# Tuning a nanobody against an Agrococcus protein-tyrosine-phosphatase

Target phosphatase: MPEPSPPRDADASGDDAVFRILTVCSGNLCRSPLAEQLLRARLSSPEWRDLAAVEVASAGTVARDGEPMDARAAGEADRLGLRDAGVHRTRRLRAEHVERADLVVAMAQEHRAACARLVPSATRRTFTLPELAAILTSLARADAPPLEQATGAGGAARLRAVVSAAGVERGMMPPWQGDELDIADPFRRGRLAHRRTARAVDGHVAVVAERLRELAQRR

Starting nanobody: EVQLVESGGGLVQAGGSLRLSCAASGFTFSINIMYWYRQAPGKEREWVAAINPGGNTFYADSVKGRFTISRDNSKNTVYLQMNSLKPEDTAVYYCNVYDSGSFDPKGRYWGQGTQVTVSS

Predicted complex (target, then binder):
Amino acid sequence: MPEPSPPRDADASGDDAVFRILTVCSGNLCRSPLAEQLLRARLSSPEWRDLAAVEVASAGTVARDGEPMDARAAGEADRLGLRDAGVHRTRRLRAEHVERADLVVAMAQEHRAACARLVPSATRRTFTLPELAAILTSLARADAPPLEQATGAGGAARLRAVVSAAGVERGMMPPWQGDELDIADPFRRGRLAHRRTARAVDGHVAVVAERLRELAQRR
Amino acid sequence: EVQLVESGGGLVQAGGSLRLSCAASGFTFSINIMYWYRQAPGKEREWVAAINPGGNTFYADSVKGRFTISRDNSKNTVYLQMNSLKPEDTAVYYCNVYDSGSFDPKGRYWGQGTQVTVSS
């Protein structure tokens, strides 16, 4: 049986042209795979032409490797028109996932904290999904100064500059209340809980995708 | 088992054209970004082009305007049309995919490569 050669590590060349987003929850069964699939779909749309190739992946802080997406969560992905729920396999969050990501999108504050504990230097690029949507909306306000863009840099570098600006803007945001930074965990809950969570993830991902594109294209 | 098989390389005069193909199997082609890389003798492997599931294309500055990446989801094949070839384009060309969108280097798969030689 011929098996494919193990991937060779040649990432040093060309990786600056790719923007990488990691979504994180606990089990990698419900929330983070849904956010991954929604981000992948939106960031592959025609509006993202001429920006960047965006890779999206997900992991879970307590996930077991190799399990399929939760069936109810996959049902919500199907309802939303996503085509990759059946391909998903869970994976345990590891430091290298966080290290290689340009942006880490946690589903809740506990997941954000877990990422920061694994890779403290990633704190400024790690946000919960609702937090990120609010921060990017604040950055997109009409009176905000334009972001600096690197000379000769492609869309991936512009997106990294937006993420850096989001890290700075977080310190200027109004205080958060209660669980408003968290996406509710639907695991082992009924279909209504899964529908509510899917709507929340979809809504915040839509905002994040639009604001990232808008800010990366701003002069 | 992920398999990527490049073809279409060869010897071509400067200014000429060549079309590379990469036949893919063992993963869901239609939802993955497909990449082309190249490695010239004595140099590190470098990114050339990418095409996402929605058909958006991205290019390294050195090939922009001369190379065109495309895909045919019905044939699980990605292509690289190379026009206005220069001796500096001489390299082994590889296609590449991450399995299921993995960032993990062990989840990235490469083909065997196809040699492109551009004579002056």

The site centred on a target strand containing A53, V54 and E55, which the nanobody met with I33 and Y35 of CDR1. CDR2 lay along target residues S44 to A53, and CDR3 reached the target's R20, R91 and R100. Numbering is sequential along each chain rather than by an antibody scheme.

All structures and binding outcomes here were computed predictions, and none was measured experimentally. Each design added a mutation to the parent sequence, meaning the best one so far, and replaced it only if predicted to be better.

## CDR3 and the target's charged residues

The first design carried D104N. The binder's D104 sat near another negative charge, target E96. Predicted affinity fell. N104 found no lasting partner, and binder F58 lost contact with target L51. Removing the apparent repulsion did not help, and the contacts left the reason unclear.

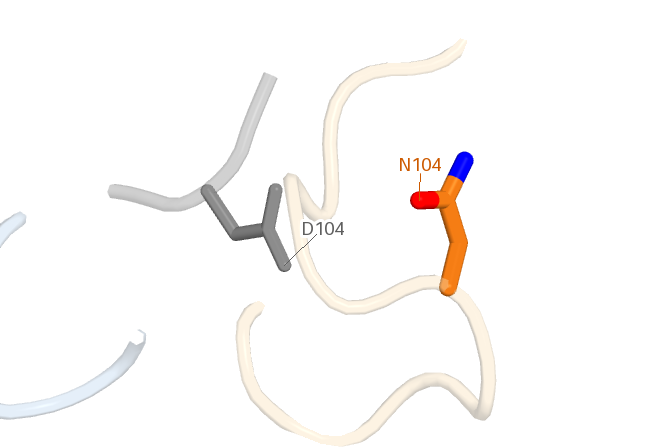
D104N, with the old binder laid onto the new pose, the old side chain gray and the new one orange; target residues, blue in other close-ups, are too distant to appear. Dashes in these pictures mark polar contacts in a single prediction; the discussion ignores those that don't recur across predictions.

Y98R replaced a tyrosine that hydrogen-bonded to target R20 and R100 and rested against E55. The mutation was predicted to be roughly harmless and was not kept. R98 lost those contacts and put a positive charge near target R20, so the contacts did not explain why it was tolerated.

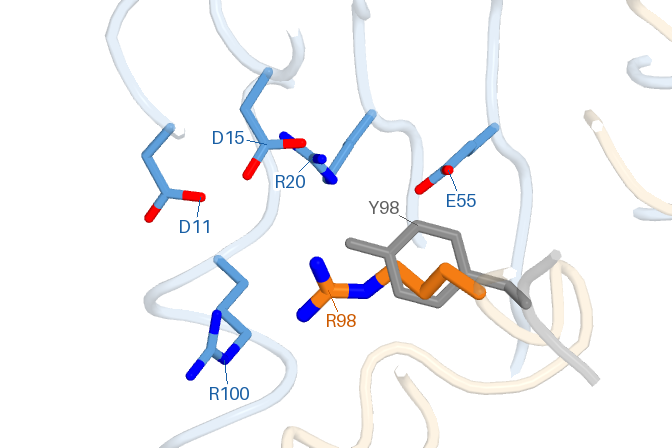
Y98R with target D11, D15, R20, E55 and R100.

## CDR1 and CDR2 along the target's S44 to E55 stretch

I33Q changed an isoleucine lying against target A53, V54 and E55. Predicted affinity rose, and this design became the parent sequence. Q33 hydrogen-bonded to E55 and the backbone of V54, while the binder's framework gained hydrogen bonds from Y37 to target D15 and between the backbones of W47 and target S13. An amide may have suited the strand's polar groups better than a hydrocarbon did.

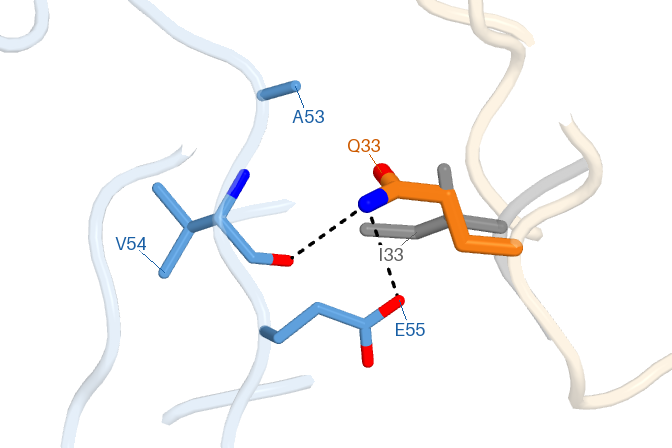
I33Q with target A53, V54 and E55.

In CDR2, N56T altered an asparagine that hydrogen-bonded to the backbone of target S44 and S45 and leaned on R49. The design was expected to be a much weaker binder. It could not be placed reliably on the target. Threonine, shorter and branched, probably could not reproduce the amide's bonds to the backbone.

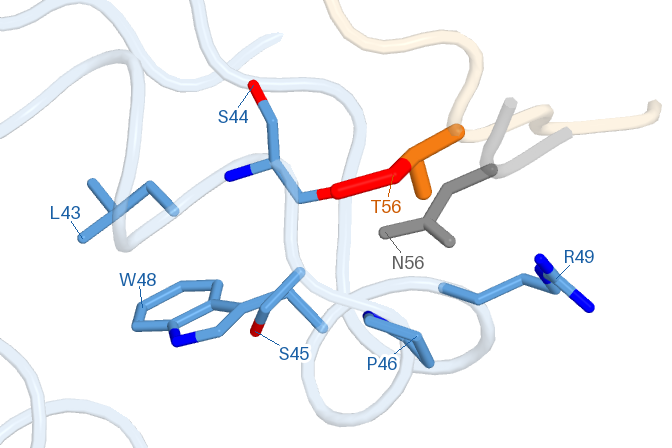
N56T with target L43, S44, S45, P46, W48 and R49.

Back in CDR1, Y35L replaced a tyrosine that contacted target V18 and E55 and hydrogen-bonded to the latter. Predicted affinity fell sharply. L35 only grazed those residues, and hydrogen bonds disappeared between binder Q33 and target V54, and from binder R45 and W47 to target S13. In this parent sequence, those wider losses may have mattered more than the tyrosine's own contacts.

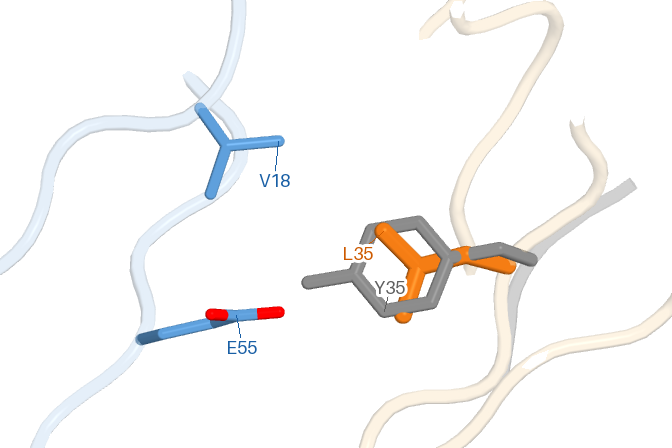
Y35L with target V18 and E55.

## CDR3 and the target loop around R91

G101N added a side chain where glycine had only brushed target V56, A57 and R91. It was predicted to strengthen binding and joined I33Q in the parent sequence. N101 hydrogen-bonded to the backbone of target V87 and R89, while binder Y98 and P105 settled against target R100 and R94, respectively. This new anchor apparently outweighed the loss of binder Q33's hydrogen bonds and of binder R45's contact with target P7.

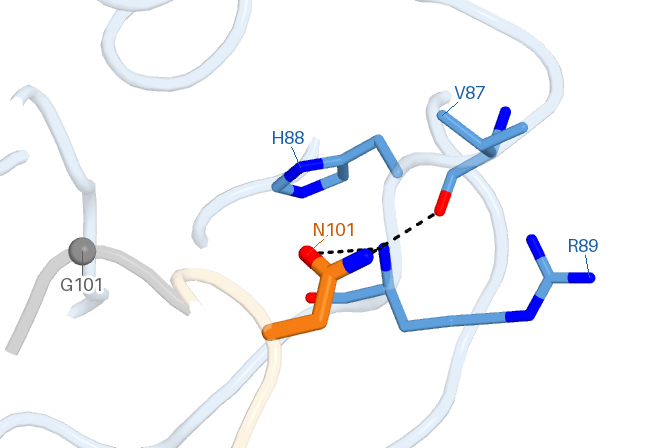
G101N with target V87, H88 and R89, the old binder laid onto the new pose.

P105E exchanged a proline resting on target R94 and E96 for glutamate. The mutation was predicted to be very harmful. E105 made only glancing contact with target R100, and binder S100 traded a hydrogen bond with target R91 for one with R40. Proline's rigidity may have held the loop in shape, and an acid may also have been unwelcome near target E96.

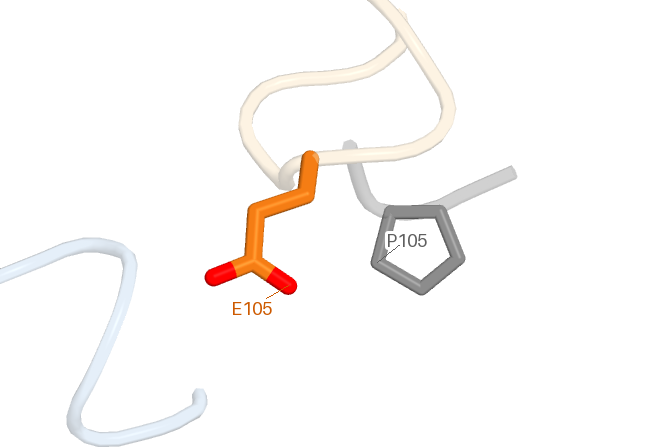
P105E, with the old binder laid onto the new pose and no target residue near enough to draw.

S102E changed a serine that engaged target R91 through a backbone hydrogen bond. Predicted affinity fell steeply. The bond survived, and binder P105 even gained contact with target H97, so the contacts offered no explanation. A nearby arginine did not guarantee that an acid would help.

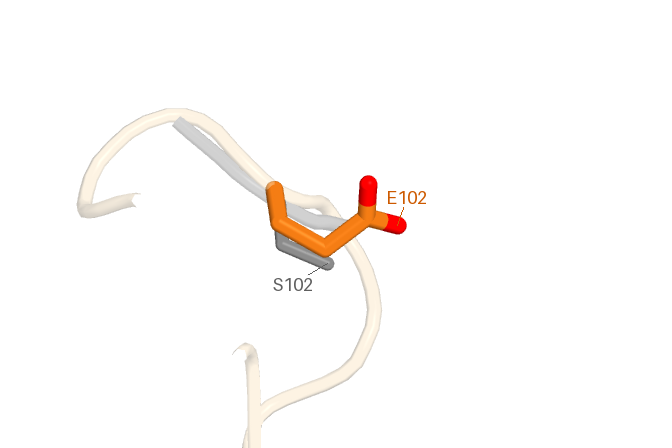
S102E, with no target residue near enough to draw.

## The CDR2 and CDR3 sides of the site

T57Y put a large ring in CDR2 where threonine had scarcely reached target R49. It was predicted to weaken binding greatly. Y57 formed no persistent contact with the target. The ring may have disturbed the loop between binder N56 and F58, although the contacts did not show this.

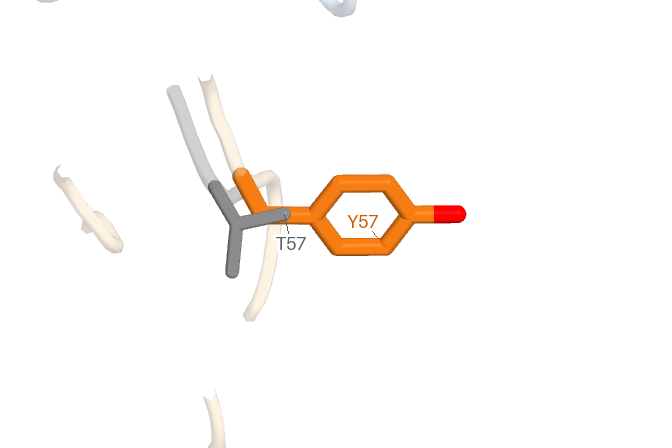
T57Y, with no target residue close enough to appear.

In CDR3, F103L replaced a phenylalanine that had started against a patch including target R20 and R100 but now lay on D65 and G66. This design was expected to be a stronger binder, and the mutation was carried forward. L103 contacted target D65 and R91, and binder W110 gained contact with target A12, though binder S100 lost its backbone hydrogen bond to R91. The smaller leucine perhaps fitted better between the target's loops.

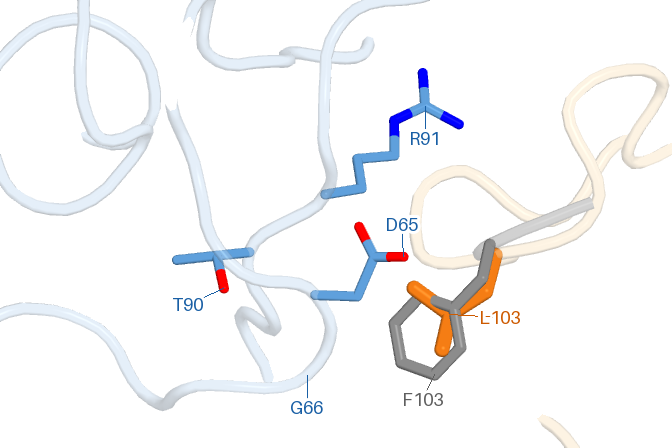
F103L with target D65, G66, T90 and R91.

F58E put an acid in place of the CDR2 ring that lay against target R49, A52 and A53. Predicted affinity fell. E58 still touched the alanines but lost R49, despite its opposite charge. The ring's broad surface was probably worth more than the contacts gained elsewhere, by binder Q33 with target E55 and binder S100 with target R91.

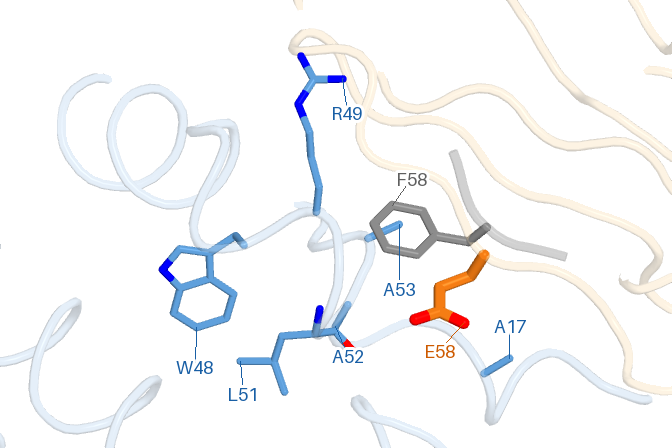
F58E with target A17, W48, R49, L51, A52 and A53.

## CDR3 beside target V87 and R89

N101D altered the asparagine that hydrogen-bonded to the backbone of target V87 and R89. The mutation was predicted to be severely harmful. No reliable placement of the binder emerged. Aspartate has nearly the same shape as asparagine, but its charged side chain cannot donate hydrogen bonds, which the target's backbone carbonyls probably required.

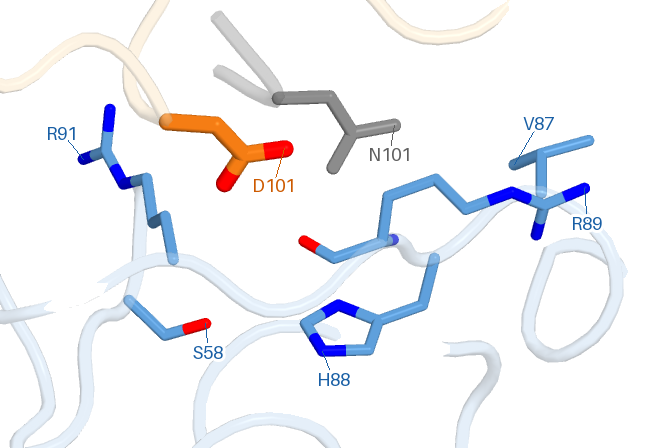
N101D laid onto the earlier design's pose, with target S58, V87, H88, R89 and R91.

N101Y swapped the same backbone-binding asparagine for tyrosine. This was predicted to weaken binding, though less than aspartate had. Y101 rested against target V87 and H88 without the amide's bonds, and binder S100 exchanged contact with target A57 for a hydrogen bond to the V56 backbone. Packing seemed to compensate only partly for the lost amide.

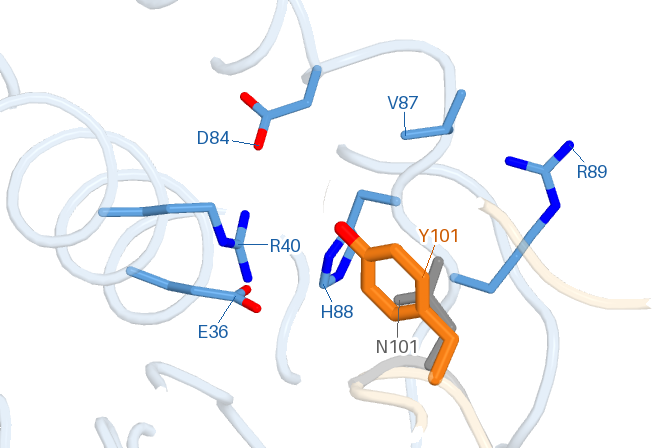
N101Y with target E36, R40, D84, V87, H88 and R89.

## Aromatic binder residues around the central strand

Y35L was now made in a parent sequence carrying G101N and F103L as well as I33Q. Y35 still touched target V18 and hydrogen-bonded to E55. Predicted affinity rose, and the mutation was kept. L35 again only skimmed those residues, but this time binder Q33 gained packing and a hydrogen bond with E55. Binder Y98 and W110 lost contact with target E55 and A12, respectively. The intervening CDR3 mutations may have shifted the binder so that Q33 could take over the tyrosine's role.

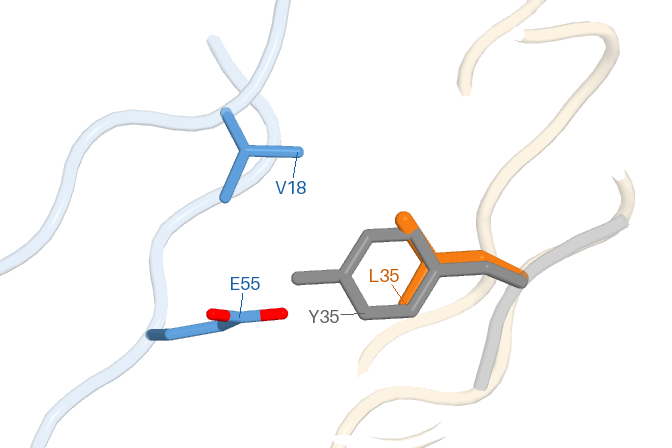
Y35L in the later parent sequence, with target V18 and E55.

F58Y added a hydroxyl to the ring lying on target R49, A52 and A53. The design was expected to be a far weaker binder. Y58 kept those contacts and added hydrogen bonds to the backbone of target W48 and A52, but binder Q33 lost its bond to target E55. That loss may have contributed, though it hardly explained so large a fall.

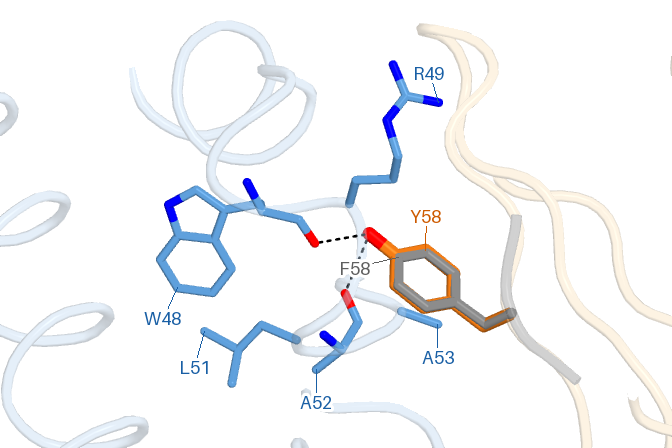
F58Y with target W48, R49, L51, A52 and A53.

F58R replaced the same ring, on the same target patch, with a long, positive side chain. Predicted affinity fell heavily. The binder had no dependable position on the target. Arginine probably sacrificed the ring's packing and may have been repelled by target R49.

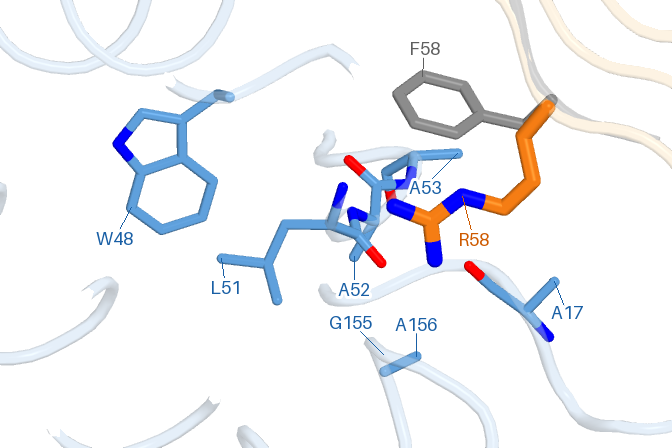
F58R laid onto the earlier design's pose, with target residues including A17, W48, L51, A52 and A53.

## The whole interface

The best design combined I33Q, Y35L, G101N and F103L. It was expected to be a much stronger binder than the starting nanobody, and its interface was modelled with confidence.

Final sequence: EVQLVESGGGLVQAGGSLRLSCAASGFTFSINQMLWYRQAPGKEREWVAAINPGGNTFYADSVKGRFTISRDNSKNTVYLQMNSLKPEDTAVYYCNVYDSNSLDPKGRYWGQGTQVTVSS

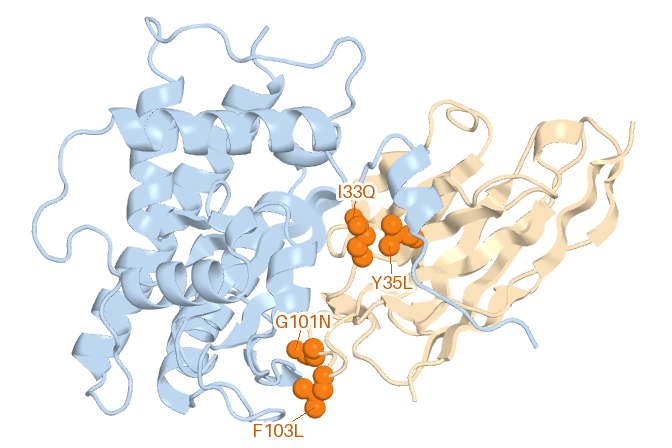
The final complex, with the target pale blue, the binder pale orange and the side chains that differ from the start as orange spheres.

The predictions favored neutral amides facing the target's backbone: binder N56 at target S44 and S45, and binder N101 at target V87 and R89. They also preferred glutamine to isoleucine at binder position 33, beside target E55. Around these polar contacts they favored particular nonpolar shapes: phenylalanine at 58 against target R49, A52 and A53, leucine at 103 against target D65 and R91, and proline at 105 against target R94 and E96. Leucine at binder position 35 was favored only after CDR3 had changed, so it depended on its context.

The predictions argued against new acids at binder positions 58, 101, 102 and 105, even with target arginines nearby, and against turning the existing D104 into asparagine. They also disfavored threonine at 56, arginine at 58, and tyrosine at 57, 58 or 101, even where it added hydrogen bonds.